Biochemist: The target is bacterial 2-amino-4-hydroxy-6-hydroxymethyldihydropteridine pyrophosphokinase.

Target sequence: MEKYQQVFIGLGSNLGDGQANLLAAWQRLGEVAGVSLNRLSSPYKTEPVGLNTEYWFTNAVGEITTSLAPTELLTAMLAIETELGRNRTLTKDRPVDLDLLYYGDLIINSQTLIVPHPQIVNRLFVLAPLAELAPAHLHPVLGRTSFALCNKLRVQTGVERQEWAEQGYRCLSS

Starting minibinder: QDKITVLTKEDTAAIRREVRESKEFQRYERAMRERFAGGGEDEADVAISIYFTQMFYRFLGELKQ

This is the structural model for those sequences.
Amino acid sequence: MEKYQQVFIGLGSNLGDGQANLLAAWQRLGEVAGVSLNRLSSPYKTEPVGLNTEYWFTNAVGEITTSLAPTELLTAMLAIETELGRNRTLTKDRPVDLDLLYYGDLIINSQTLIVPHPQIVNRLFVLAPLAELAPAHLHPVLGRTSFALCNKLRVQTGVERQEWAEQGYRCLSS
Amino acid sequence: QDKITVLTKEDTAAIRREVRESKEFQRYERAMRERFAGGGEDEADVAISIYFTQMFYRFLGELKQ
């Protein structure tokens, strides 16, 4: 318990079956030694931003508990992305992207890892699912809750909550 | 080079205070409040929060020097 940290991970996909891709990545995360799956948000349909593509994204946030150090967890996440087809990209579109959003209350700034993720505060496709799972969770730099941060983006559009098409993956109790 | 810096709550509060009190941040905050005057307060808040966070990480990175 004392060696385990609460972690929030962003999941995104804009290729093929986005929901199936996110569920596959979520399942693979749970297979990593030292990682326990807690909760996965609803999937969100998200308009592409900053990409020259008409394909919509599927986004979600997952909560895990882990004993892995931040860099070990990042390595495992990158391995999962590669395993699920990251090497197939001929464009900026990715089958699955995994982002480390929060790692406990840690503040990390290195060449390979920045936590809290620097884009949380301006991405509704991150804040909406995060506010669903953990509305009261505080951003350790800003001291603001996920709910308050999400509310500051309330005029943004293009993010729509959906339901998982496959039952049994939404909340995996350990 | 890839050292993970772990901050106590007291250290975090101190760096947060240093950023908030810096002339650079105060100029940026004032500029954003002015730019979005007349109904853009939420947009100003988001821009200010992004800049604050960037400065926080920069000040933290300078401690690693």
């Amino acid at each position: 318990m004392e060696k385990y940290q609460q972690v929030f991970i962003g999941l995104g996909s804009n290729l093929g079956d986005g929901q199936a891709n996110l569920l596959a990545a979520w399942q693979r995360l749970g297979e990593v030694a030292g990682v326990s799956l807690n909760r996965l948000s609803s999937p969100y349909k998200t308009e592409p931003v900053g990409l020259n593509t008409e394909y919509w994204f599927t986004n979600a946030v997952g909560e895990i508990t882990t004993s892995l150090a931040p860099t070990e967890l990042l390595t495992a996440m990158l391995a999962i992305e590669t395993e699920l087809g990251r090497n197939r990209t001929l464009t900026k579109d990715r089958p699955v992207d995994l982002d480390l959003l929060y790692y406990g209350d840690l503040i990390i700034n290195s060449q390979t890892l920045i936590v809290p993720h620097p884009q949380i505060v301006n991405r509704l496709f991150v804040l909406a699912p995060l506010a669903e799972l953990a509305p009261a969770h505080l951003h350790p730099v800003l001291g603001r809750t996920s709910f308050a941060l999400c509310n500051k983006l309330r005029v943004q559009t293009g993010v729509e909550r959906q339901e998982w098409a496959e039952q049994g993956y939404r909340c995996l109790s350990s | 080079q890839d050292k993970i810096t772990v901050l106590t709550k007291e250290d975090t509060a101190a760096i947060r205070r240093e950023v908030r009190e810096s002339k650079e941040f105060q100029r940026y905050e004032r500029a954003m409040r002015e730019r979005f005057a007349g109904g853009g307060e939420d947009e100003a808040d988001v821009a200010i929060s992004i800049y604050f966070t960037q400065m926080f990480y920069r000040f933290l990175g300078e401690l690693k020097q």

Structural biologist: All structures and outcomes here are computed predictions, not measurements.

Biochemist: Classify the effect of I50F on binding as increased, decreased, or unchanged.

Structural biologist: I50, in the binder's third helix, rests against target V121 and N122. Predicted binding is greatly increased. F50 keeps both and adds target Q119, while binder D2 and T53 gain target S110 and L142, respectively. The larger ring probably fills this patch better. This becomes the baseline.

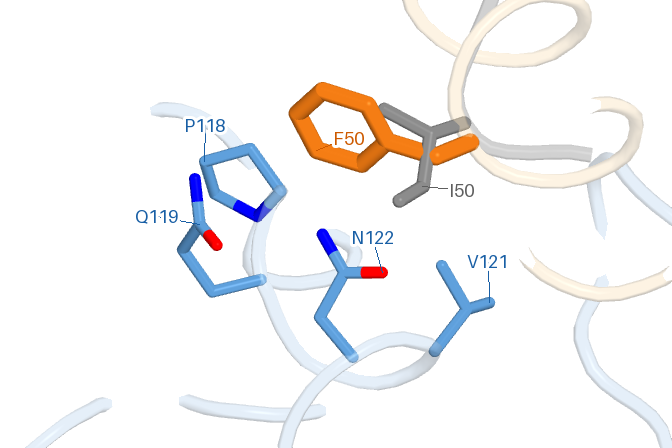
I50F beside target P118, Q119, V121 and N122, with the old side chain gray, the new one orange and target residues blue. The close-ups each come from a single predicted structure, whose polar contacts are dashed; some don't hold up in repeat predictions, and the text doesn't count them.

Biochemist: Tell me if E43Q with K64R compromises binding.

Structural biologist: In helix 3, E43 grazes target V155 and K64 hydrogen-bonds to the backbone of target N109. Predicted binding is intact. Neither new residue holds a lasting contact, suggesting the old ones add little. The baseline stays.

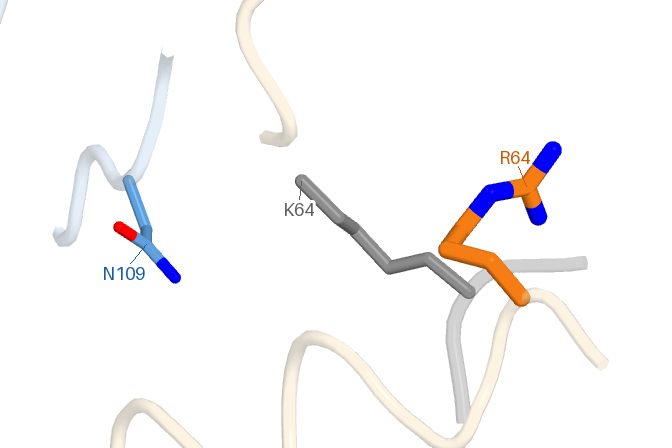
K64R beside target N109.

Biochemist: Would you expect F50Q to help the binder engage, where the ring meets target Q119, V121 and N122?

Structural biologist: No, it is predicted to hinder engagement. Q50 keeps target V121 and hydrogen-bonds to the backbone of P118, but binder T53 loses target L142. A polar bond apparently cannot replace the ring's broad surface. F50 stays.

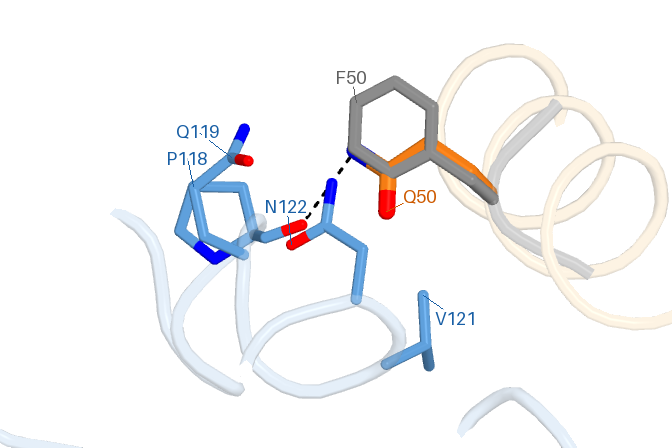
F50Q beside target P118, Q119, V121 and N122.

Biochemist: How would binding shift if the binder took on R16P and F52S?

Structural biologist: R16, in helix 1, hydrogen-bonds to the target backbone at P140 and V141, and F52, in helix 3, lies against target V141 and L142. Predicted binding weakens sharply, and the binder cannot be placed reliably. Proline may disrupt the helix and serine removes hydrophobic bulk, so either could be responsible. Neither is kept.

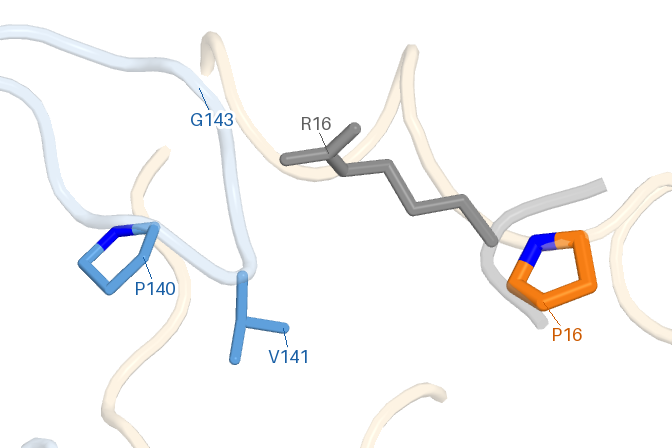
R16P, laid onto the earlier design's pose, beside target P140, V141 and G143.

Biochemist: Classify the effect of K64T, replacing the lysine that bonds to the backbone of target N109.

Structural biologist: Essentially unchanged, by prediction. T64 makes no persistent contact, again suggesting that this bond near the binder's end is dispensable. The baseline keeps K64.

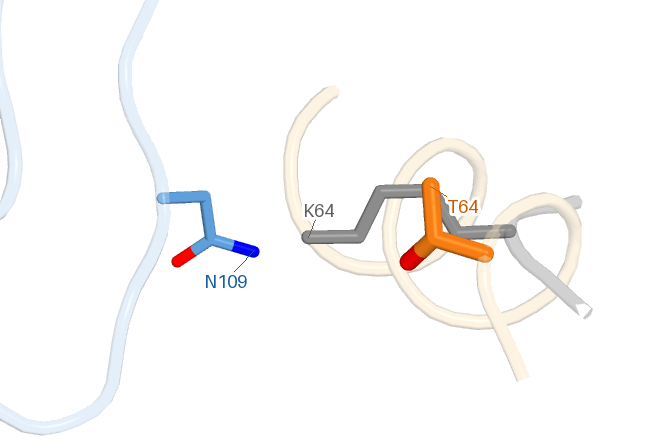
K64T beside target N109.

Biochemist: Tell me if E43D with F50Q compromises binding.

Structural biologist: E43 skims target V155, and F50 covers target Q119, V121 and N122. Predicted binding is severely compromised. D43 has no stable contact, Q50 again meets target P118 and V121, and binder T53 loses target L142. The drop exceeds that of F50Q alone, so E43D seems to add a cost here, which the contacts don't explain. Both are dropped.

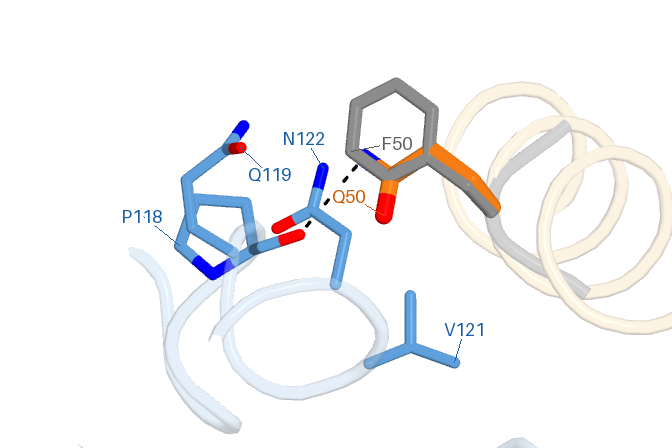
F50Q with target P118, Q119, V121 and N122.

Biochemist: Would you expect D2I with E43D to help?

Structural biologist: D2, in the binder's opening loop, touches target S110 and hydrogen-bonds with Q111 and T112, while E43 grazes target V155. The pair is predicted to hinder engagement. I2 meets target T71 instead, and D43 still brushes V155. The cost could come from the hydrophobic loop residue, the shorter acid, or both. The baseline stays.

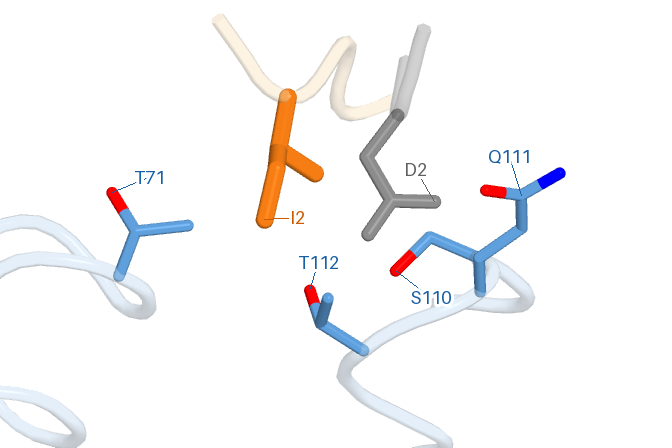
D2I beside target T71, S110, Q111 and T112.

Biochemist: How would binding shift with Y57M?

Structural biologist: Y57, in helix 3, lies against target I107, N109 and I114. It hydrogen-bonds to the target backbone at V115 and P116, and through its own backbone to N109. Binding is predicted to strengthen. M57 keeps only the I107 and N109 interactions, and binder F50 loses target N122. Those losses don't explain the gain, though flexible methionine may fit more easily. M57 joins the baseline.

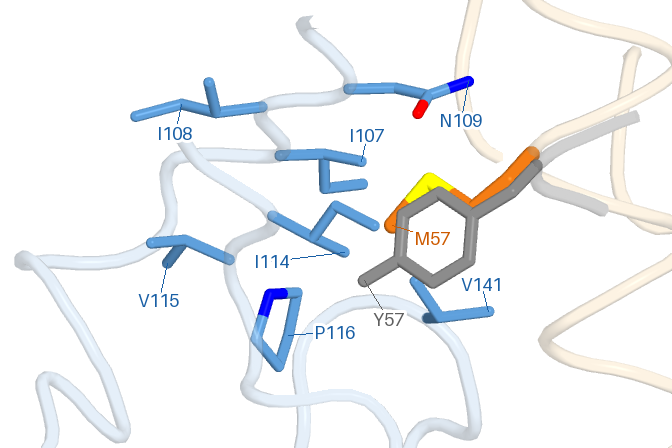
Y57M among target I107, N109, I114, V115 and P116.

Biochemist: Classify the effect of I4E with F56L.

Structural biologist: I4, in the opening loop, touches target P70 and I108, and F56, in helix 3, spans target I107 and V141. Predicted binding is greatly decreased, with no trustworthy arrangement of the complex. A charge beside nonpolar residues could hurt, as could a smaller side chain at 56, but their effects can't be separated. Neither carries forward.

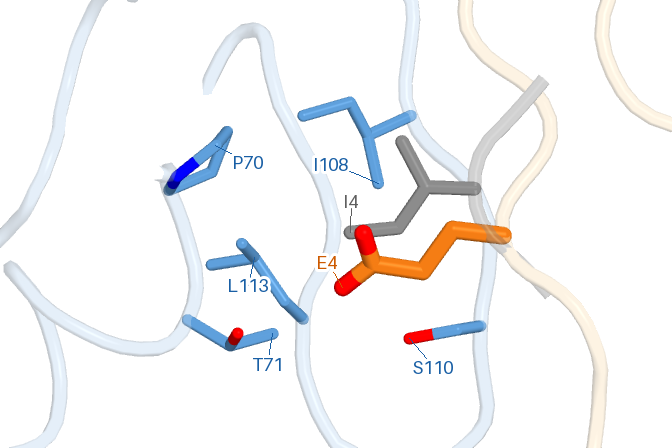
I4E beside target P70, T71, I108, S110 and L113.

Biochemist: Tell me if E18A compromises binding. That helix 1 glutamate has no regular partner on the target.

Structural biologist: No, modelled binding is intact. A18 also stays clear of the target, which probably explains the tolerance. Binder F50 regains target N122, but the baseline keeps E18.

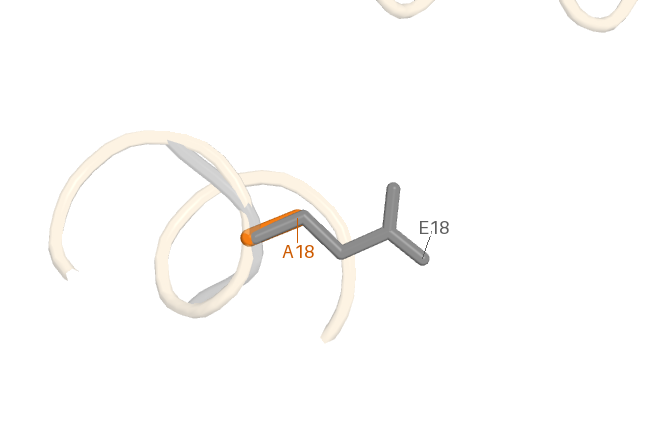
E18A, with no target residue close enough to be drawn.

Biochemist: Would you expect R16Q with K64Q to help?

Structural biologist: R16 bonds to the target backbone at P140 and V141, while K64 now only brushes target N109. Yes, the pair is predicted to help. Q16 keeps the V141 bond, and Q64 still brushes N109. Shedding positive charge may suit a site bearing target R144, K152 and R154, but the contacts show no clear cause, and neither replacement is isolated. Both enter the baseline.

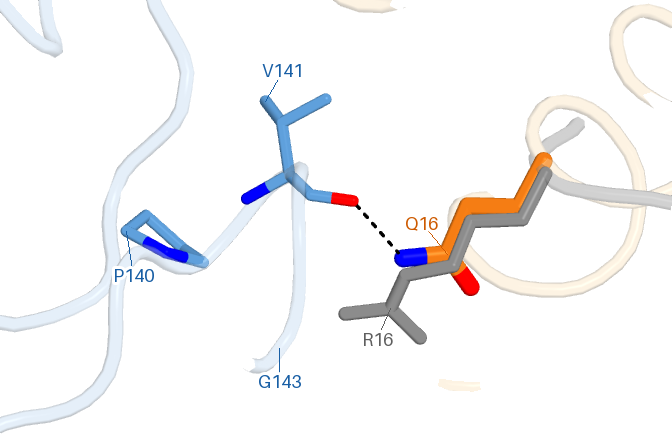
R16Q beside target P140, V141 and G143.

Biochemist: How would binding shift with G61H, at a helix 3 glycine that skims target N109?

Structural biologist: It is not expected to shift. Histidine also makes only glancing contact with N109, so there seems to be room for a ring but little for it to grip. G61 stays.

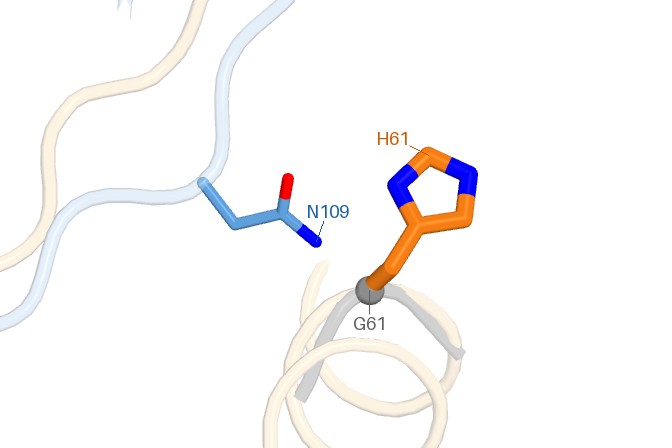
G61H beside target N109.

Biochemist: Classify the effect of D45E with T53V.

Structural biologist: In helix 3, D45 forms a salt bridge with target K152, and T53 sits against target V141 and L142. Predicted binding is about unchanged. Both keep their partners, E45 adding a bridge to target R144 and V53 reaching target H139. Binder I4 gains target P70, but binder S49 loses its hydrogen bond to R144, so gains and losses may cancel. Neither is adopted.

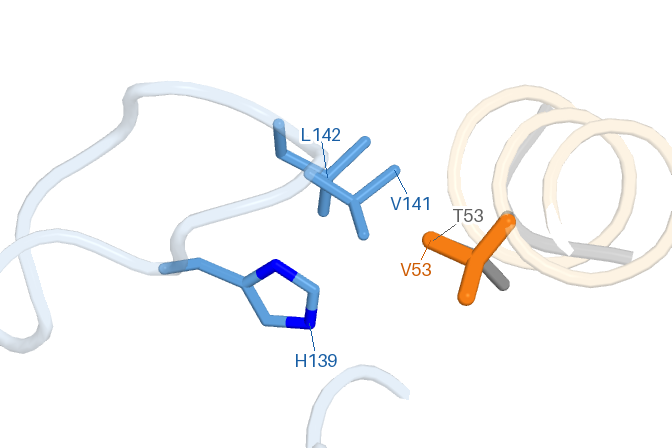
T53V beside target H139, V141 and L142.

Biochemist: Tell me if E43S compromises binding, given the glutamate's light contact with target V155.

Structural biologist: No, predicted binding holds. S43 has no lasting contact, binder T12 gains target I107, and binder D45 switches its salt bridge from target K152 to R144. The glutamate appears inessential, but the baseline retains it.

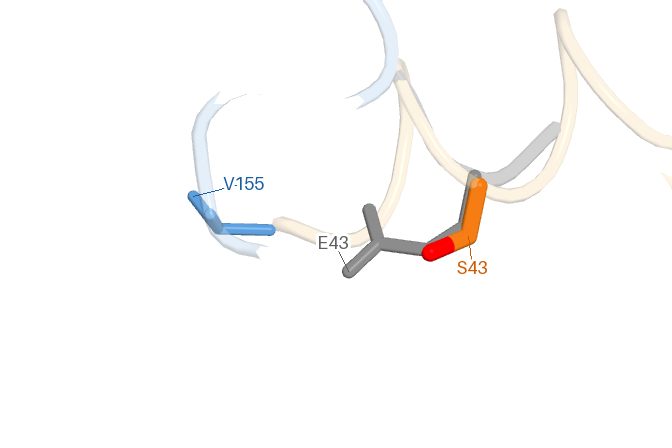
E43S beside target V155.

Biochemist: Would you expect F56V to help, where the ring spans target I107 and V141?

Structural biologist: No, it is predicted to hinder engagement severely. V56 reaches only V141, and binder F52 and T53 both lose target L142. Binder I4, T12 and M57 gain target T71, I107 and I114, respectively, without compensating. Valine is probably too short to bridge the hydrophobic patches. F56 stays.

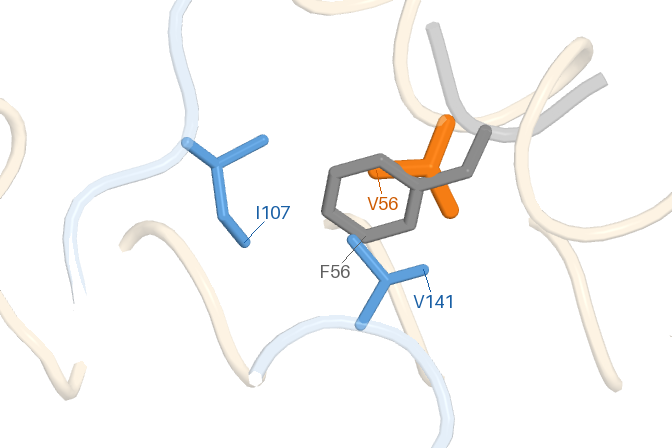
F56V beside target I107 and V141.

Biochemist: How would binding shift with D2P?

Structural biologist: D2 touches target S110 and hydrogen-bonds with Q111 and T112. Predicted binding hardly shifts. P2 simply rests against Q111, suggesting that those hydrogen bonds contribute little, perhaps because water can replace them. The baseline keeps D2.

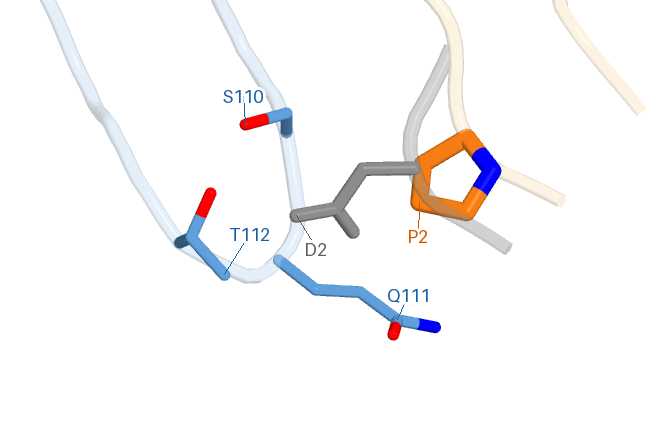
D2P beside target S110, Q111 and T112.

Biochemist: Which design comes out best overall?

Structural biologist: The one carrying R16Q, I50F, Y57M and K64Q. It is predicted to bind far better than the start, with a confidently modelled interface.

Its sequence: QDKITVLTKEDTAAIQREVRESKEFQRYERAMRERFAGGGEDEADVAISFYFTQMFMRFLGELQQ

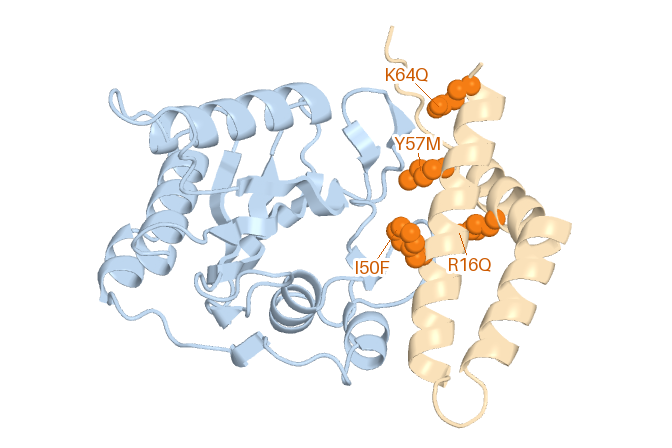
The whole final complex, with the target pale blue, the binder pale orange and side chains that differ from the start as orange spheres.

Biochemist: What does this target want from a binder?

Structural biologist: The predictions favor a hydrophobic face on helix 3. The clearest preferences are phenylalanine at 50, against target Q119, V121 and N122; phenylalanine at 56, spanning target I107 and V141; and methionine over tyrosine at 57, beside target I107 and N109.

Around these, binder F52 and T53 cover target V141 and L142, and binder I4, V6 and L7 line target L106 to I108. Binder D42 and D45 pair with target K152, D42 also with R154, and binder K9 with target D105, though the separate worth of these supporting contacts is unresolved. Glutamines at 16 and 64 are favored as a pair, while positions 2, 18, 43 and 61 tolerate some replacements.

The predictions argue against a smaller or polar residue at 50 and valine at 56. They also disfavor R16P with F52S, I4E with F56L, and both combinations containing E43D. Extra hydrogen bonds or salt bridges appear to matter less than well-fitting nonpolar side chains.